The target is a cation:proton antiporter regulatory subunit from Bacillota, or possibly one domain of it: MQVNITDLPGVGKKISFVNANNKKMVLIIHHTGKRELYFFEDDDDDAIFCFELTSEETKLLASQLLGATFEPLETEKLERVNMARNQYLVEWIDVAKHSRLAGMKVSDFRKRIPEGVTLIGIFRHDDLMVHPEPDAILETTDTIMVVGKRESMQNFVGQCKGKGKVN

The starting design is a 74-residue minibinder: GPPVKAEARQIDEKINDDGSKDVTFEVLVEGEILEVTFIIPPGRVMTERQYKLGLEAFLRQSYPAVDLELLPPN

The two are predicted to dock like this:
Amino acid sequence: MQVNITDLPGVGKKISFVNANNKKMVLIIHHTGKRELYFFEDDDDDAIFCFELTSEETKLLASQLLGATFEPLETEKLERVNMARNQYLVEWIDVAKHSRLAGMKVSDFRKRIPEGVTLIGIFRHDDLMVHPEPDAILETTDTIMVVGKRESMQNFVGQCKGKGKVN
Amino acid sequence: GPPVKAEARQIDEKINDDGSKDVTFEVLVEGEILEVTFIIPPGRVMTERQYKLGLEAFLRQSYPAVDLELLPPN
């Protein structure tokens, strides 16, 4: 893809794109925040279409084009960008008597957590310790609450629930 | 800065053959919809407060000053 950027004094910026099919598009970004999209056919110098976008409409279009979940900055965007869904599982990991977890510091446990899994807290004596101190010690009868997407959780939780090892 | 507002509502509950329970919440925060499922071991009882604390702890990864309102089930 070819991209050419030109300043337009008094107006804003002009950005020309040529895609993989040799189709040209021109984006004008005005200093006012308005955007104009011009579409061209083949080697014609005259645009066949023009779309105008407000700054807000630009944010919505950009979020769809990227296909990623964007963190909204303002409340009134909730309804327009509320199209991404993330599913998470909260799992419980018991600290068994023979577990490698028994006697481990919370800070050391956090270092063993893979990307995509987060420690929520420790369930001890029927209460949830949400912010355990880094130097706190995991005890037998504790239950650790972790959260993550299903694929990140399946292997990690299974590994933690395995037999303790004499190593 | 001011707290980020979030709302959560229980949308599903399933008791599994082994006595464990899957409790699913829908969470609305800053234009995102999240589904968070608590897989509760057999014999474990969760209070509303514990659900709220767990959800807040999770949300603080992205929103350090979150204020979660736990809504009644539908």
């Amino acid at each position: 893809m070819q991209v050419n950027i030109t300043d337009l004094p008094g107006v804003g910026k002009k950005i020309s794109f040529v895609n993989a099919n040799n189709k040209k598009m021109v984006l004008i970004i005005h200093h006012t925040g308005k955007r104009e999209l011009y579409f061209f056919e083949d080697d014609d110098d005259d645009a066949i279409f023009c779309f105008e976008l407000t700054s807000e409409e630009t944010k919505l279009l950009a979020s769809q084009l990227l296909g990623a979940t964007f963190e909204p900055l303002e409340t009134e965007k909730l309804e327009r960008v509320n199209m991404a869904r993330n599913q998470y599982l909260v799992e419980w990991i018991d600290v068994a008597k023979h577990s490698r977890l028994a006697g481990m510091k919370v800070s050391d446990f956090r270092k063993r957590i893979p990307e995509g899994v987060t420690l929520i807290g420790i369930f001890r004596h029927d209460d949830l310790m949400v912010h355990p101190e880094p130097d706190a010690i995991l005890e037998t009868t504790d239950t650790i609450m972790v959260v993550g997407k299903r694929e990140s959780m399946q292997n990690f939780v299974g590994q933690c629930k395995g037999k303790g090892k004499v190593n | 800065g001011p707290p980020v507002k979030a709302e959560a509502r229980q949308i599903d509950e399933k008791i599994n053959d082994d006595g464990s329970k899957d409790v699913t919440f829908e969470v609305l925060v800053e234009g995102e919809i999240l589904e968070v499922t608590f897989i509760i071991p057999p014999g474990r009882v969760m209070t509303e407060r514990q659900y709220k604390l767990g959800l807040e702890a999770f949300l603080r990864q992205s929103y350090p000053a979150v204020d979660l309102e736990l809504l009644p089930p539908n």

The site centres on the target strand running from Gln87 to Trp92. The binder's third strand pairs with it backbone to backbone, while the binder's helix lies against target Thr118, Ile120, Phe123, Val130 and Val147. Every structure and binding effect here is computed, not measured. Each round changes the running best, which at first is the starting design.

Q: What does V36F + P41W do to affinity for the target?

A: It lowers predicted affinity, and the starting design stays. Binder Val36, in the pairing strand, only grazes target Tyr88 and Val90, while Pro41, in the following loop, rests on target Trp92. The variant has no reliable pose. Either large ring might crowd the interface, but their effects cannot be separated.

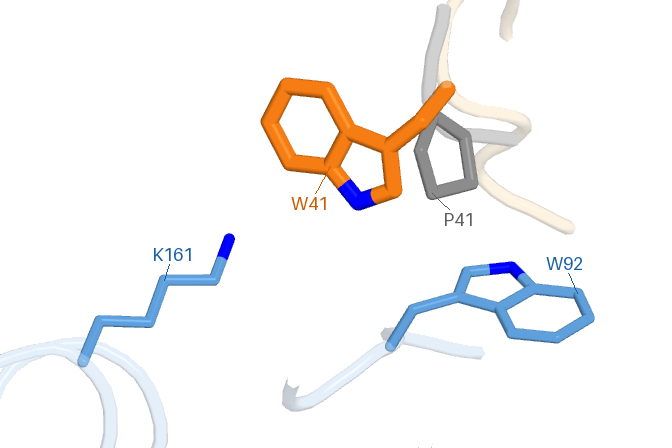
P41W overlaid on the earlier pose near target Trp92 and Lys161, with the old side chain gray, the new one orange and target residues blue. Here and below, any dashes link polar atoms that lie close in one sampled model; the discussion ignores those that don't recur across predictions.

Q: Does I33E + Q50E make the binder stick better?

A: No, predicted binding stays roughly where it was, and neither change is kept. The binder sits differently, and Glu33 loses Ile33's faint touch on target Asn86. In the helix, Gln50 lies against target Phe123 and hydrogen-bonds to the Asp126 backbone, whereas Glu50 meets Met145.

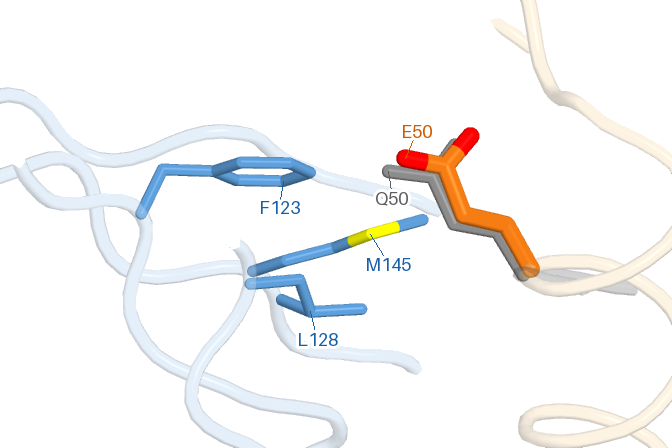
Q50E with target Phe123, Leu128 and Met145, the old binder overlaid on the new pose.

Q: Would F38P help or hurt the interaction?

A: Hurt, badly, in the prediction, so it is dropped. Binder Phe38 sits mid-strand against target Val90, and with proline there no dependable pose emerges. Proline removes the aromatic ring, lacks a backbone NH and fits strands poorly, so it probably disrupts the pairing strand.

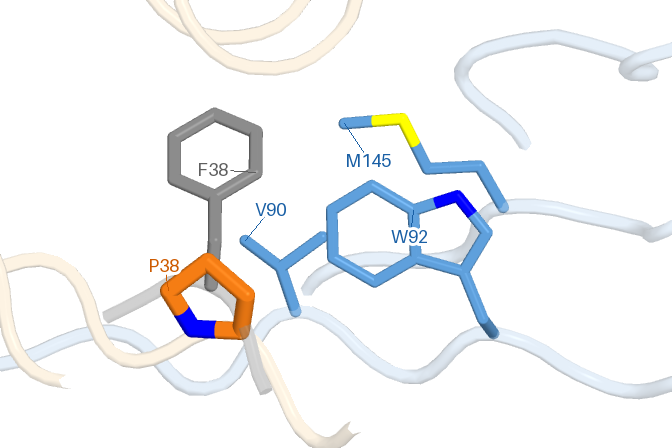
F38P with target Val90, Trp92 and Met145.

Q: Does I40V make this a better binder?

A: Yes, it is predicted to, and it becomes the running best. At the end of the binder's strand, Ile40 hardly reaches target Trp92, but the smaller Val40 nestles against it. The pose shifts, binder Ile33 gains a backbone hydrogen bond to target Asn86, and binder Met46 meets target Phe123. Losing a carbon apparently lets the surfaces settle together.

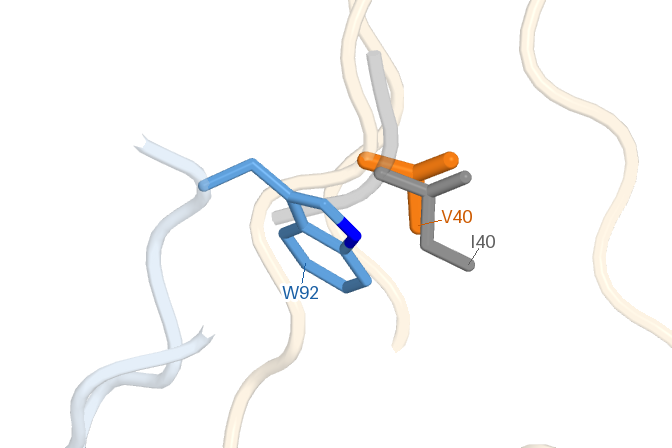
I40V with target Trp92.

Q: Would swapping the running best for the L34K + Q61R variant improve our hit?

A: No, it is predicted to be a lateral move, so we make no swap. In the binder's strand, Lys34 leans on target Tyr88, where Leu34 leans on Asn86. In the helix, Arg61 reproduces Gln61's packing and hydrogen bond with target Thr118. The added positive charges bring no evident benefit.

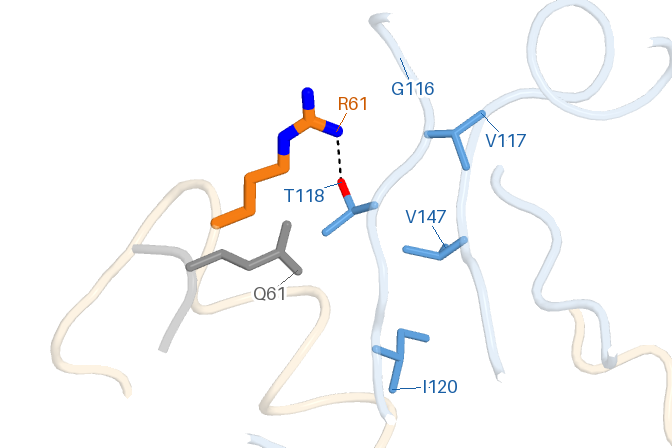
Q61R with target Thr118, Ile120 and Val147.

Q: Is the T37Y variant worse at binding than the running best?

A: Yes, it is modelled as worse and is set aside. Tyr37 keeps Thr37's backbone bonds to target Tyr88 and Val90 and its contact with Leu89, and even adds a hydrogen bond to Gln87. However, binder Val40 leaves target Trp92, and binder Gln61 loses its bond to Thr118. Fitting the ring seems to cost more elsewhere than it earns locally.

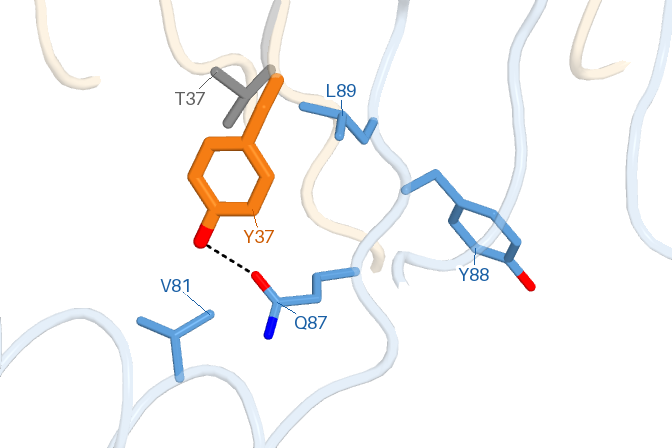
T37Y with target Gln87, Tyr88 and Leu89, the old binder overlaid on the new pose.

Q: What does L34F + S62F do to affinity?

A: It raises predicted affinity, and both changes join I40V in the running best. Binder Phe34 keeps Leu34's contact with target Asn86 and extends to Tyr88. In the helix, Ser62 has no lasting contact, while Phe62 brushes that same tyrosine. Covering Tyr88 more fully may explain the gain, though neither change can claim it alone.

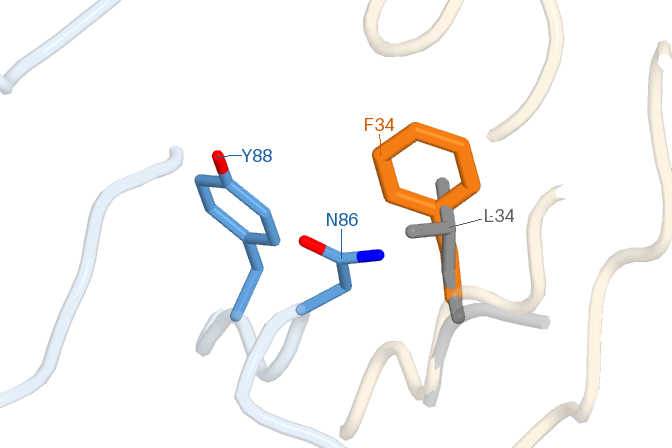
L34F with target Asn86 and Tyr88, the old binder overlaid on the new pose.

Q: Does F34N make the binder stick better?

A: No, computed binding is about the same, and Phe34 stays. Binder Asn34 still touches target Tyr88 but lets go of Asn86. Neighbouring Ile33 trades its backbone bond to Asn86 for contact with target Met83. With Phe62 present, position 34 appears not to need a ring.

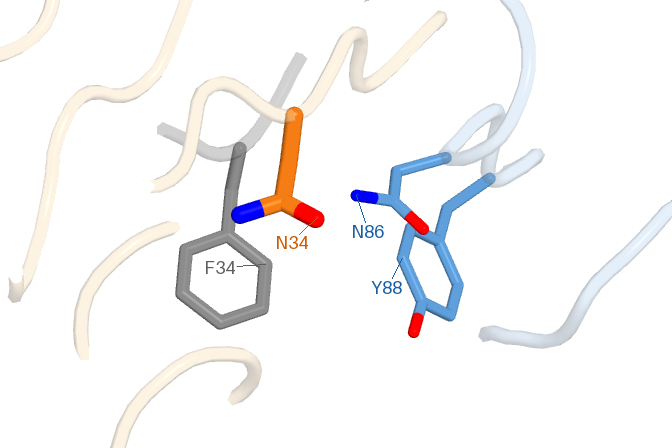
F34N with target Asn86 and Tyr88.

Q: Would R44K + F58L help or hurt?

A: Hurt, by a large predicted margin, so neither is kept. From the binder's loop, Arg44 lies against target Trp92 and Phe123 and hydrogen-bonds to Thr143. From the helix, Phe58 contacts target Tyr88 and Val147. The variant cannot be placed with confidence. Lysine lacks arginine's flat guanidinium group and leucine fills less space than phenylalanine, so either loss could matter.

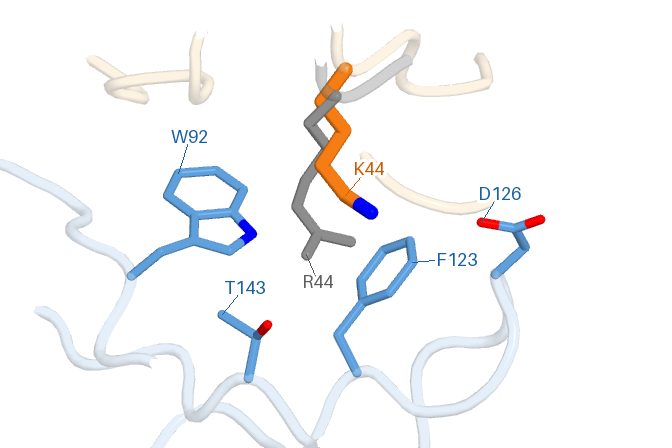
R44K overlaid on the earlier pose near target Trp92, Phe123 and Thr143.

Q: Does P41V + M46I make this a better binder?

A: No, a much worse one by prediction, and it is discarded. Both binder loop residues start out against target Trp92. Val41 leaves it and only skims Glu91, while Ile46 keeps it but misses Met46's other partner, Phe123. As the pose shifts, binder Arg44 also leaves Trp92, and new contacts, including its salt bridge to target Asp94, do not compensate. The loop may need proline's rigidity, methionine's reach, or both.

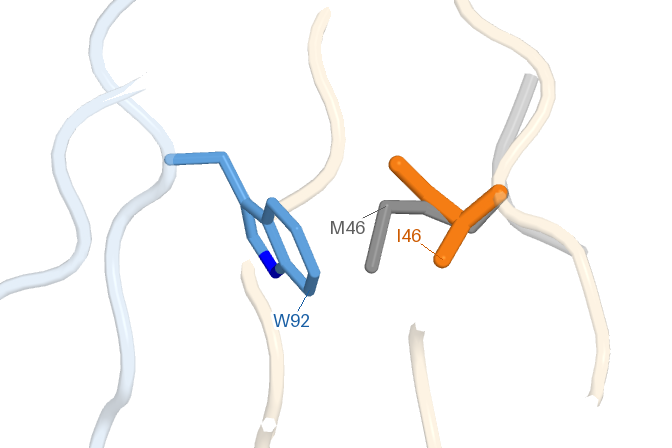
M46I with target Trp92, the old binder overlaid on the new pose.

Q: Would swapping the running best for the A57P variant improve our hit?

A: No, it is a major predicted setback, so Ala57 stays. This helix residue fits against target Ile120 and Val130, and proline retains only Ile120. Binder Arg44, Met46 and Gln50 also lose their links to target Thr143, Phe123 and Asp126, respectively. Proline probably distorts the helix and unsettles the loop before it.

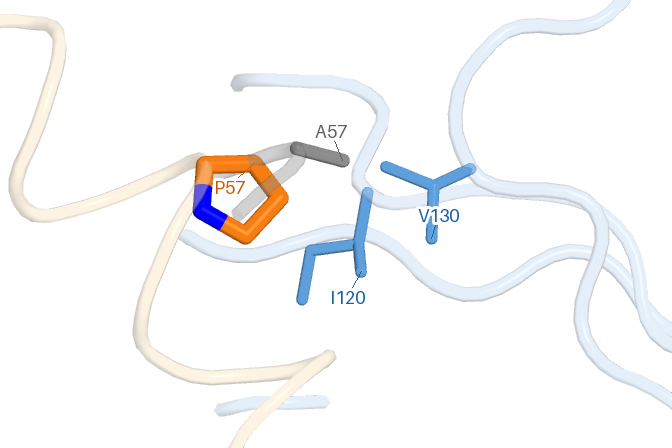
A57P with target Ile120 and Val130.

Q: Is the R60A variant worse at binding than the running best?

A: No, they are comparable in the model, and Arg60 remains. This helix residue rests on target His131 and hydrogen-bonds to it, whereas alanine scarcely reaches it. Binder Leu53 meanwhile picks up target Val130. Either the His131 bond is worth little or the new contact offsets its loss.

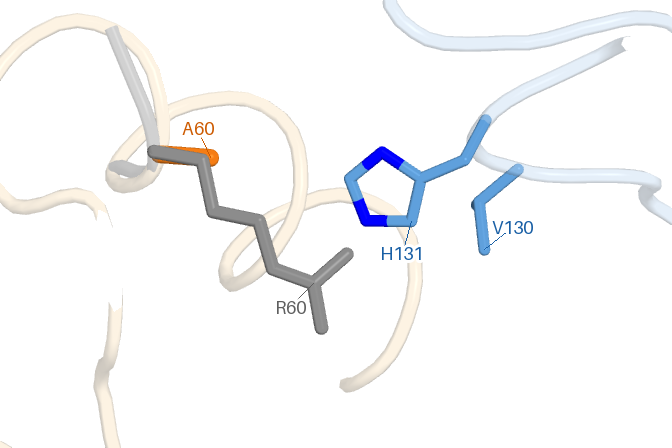
R60A with target Val130 and His131.

Q: What does V36T + F58M do to affinity?

A: It lowers predicted affinity sharply, and is not carried forward. Binder Thr36 keeps only a glancing touch on target Val90, and Met58 holds neither of Phe58's partners, Tyr88 and Val147. The pose shifts, and binder Ile33 and Glu35 lose their backbone bonds to target Asn86. This again casts suspicion on losing Phe58, although a polar residue at 36 could contribute.

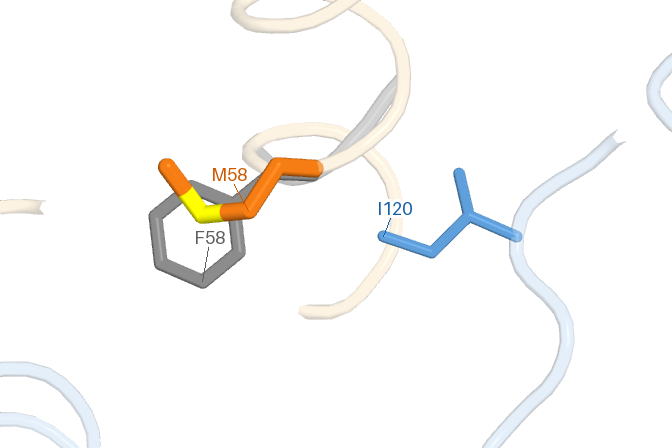
F58M with target Ile120, the old binder overlaid on the new pose.

Q: Does E26R + G54V make the binder stick better?

A: Yes, it improves predicted binding, and both changes enter the running best. In the helix, Gly54 hardly meets target Ile120 and Leu128, whereas Val54 sits against Ile120 and Met145, plausibly filling a hydrophobic gap. In the second strand, Glu26 has no stable contact, while Arg26 just reaches target Glu71 and Glu76, whose charge should suit it. The pose shifts, and binder Gln50 exchanges its Asp126 bond for contact with target Leu128. Each change's share is unknown.

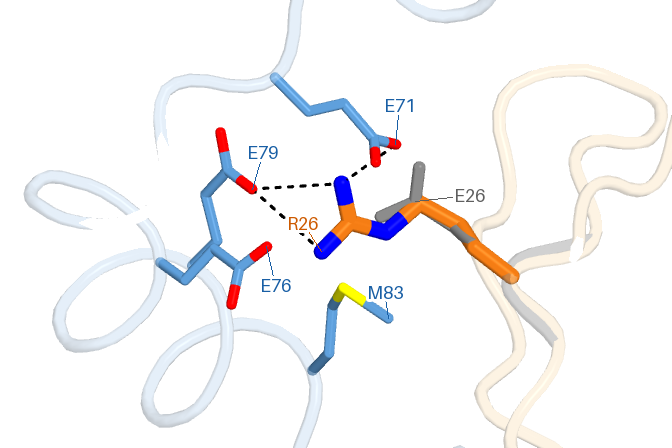
E26R with target Glu71, Glu76, Glu79 and Met83, the old binder overlaid on the new pose.

Q: Would F34L + F38M help or hurt?

A: Hurt, according to the prediction, so both phenylalanines stay. Binder Leu34 gives up target Tyr88, and Met38 keeps target Val90 and Trp92 but loses Met145. In the shifted pose, binder Ile39, Gln50 and Ala57 also lose contacts. Since asparagine is tolerated at 34, Phe38 may be the costlier loss, but this round does not isolate it.

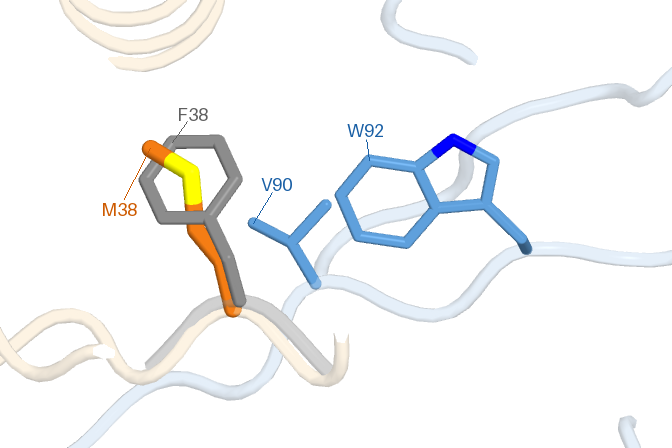
F38M with target Val90 and Trp92, the old binder overlaid on the new pose.

The best design overall carries E26R + L34F + I40V + G54V + S62F, has a confidently modelled interface and is predicted to bind far better than the start: GPPVKAEARQIDEKINDDGSKDVTFRVLVEGEIFEVTFIVPPGRVMTERQYKLVLEAFLRQFYPAVDLELLPPN

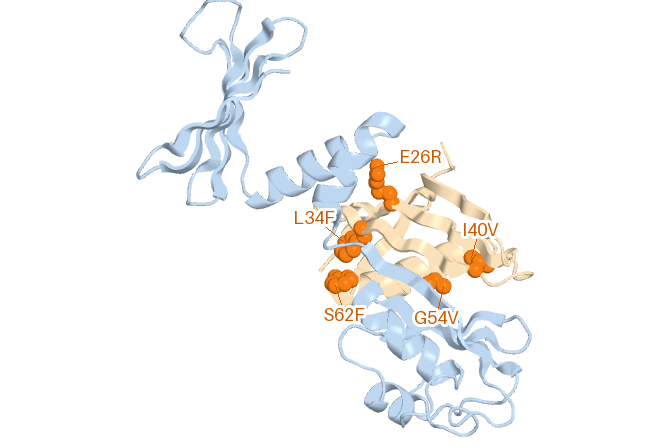
The final complex, with the target pale blue, the binder pale orange and side chains that differ from the start as orange spheres.

For this target, the predictions favor a binder strand whose backbone at Glu35, Thr37 and Ile39 pairs with target Asn86, Tyr88 and Val90. They prefer threonine to tyrosine at 37 and compact valine at 40. Around target Trp92 and Phe123, they favor keeping the binder's Pro41, Arg44 and Met46 loop. The target's hydrophobic face seems to want binder Phe38 over Val90 and Met145, Phe58 against Tyr88 and Val147, and small nonpolar Val54 and Ala57 against Ile120. Phe62 near target Tyr88 and Arg26 near the target's glutamates are also worth keeping. Of these preferences, those at 26, 41, 44, 46, 54, 58 and 62 rest on paired changes.

Binder positions 33, 34, 50, 60 and 61 look more forgiving. The predictions argue against proline within the pairing strand or helix, against shrinking Phe38 or Phe58, and against bulk that gains a local contact while loosening the rest of the interface.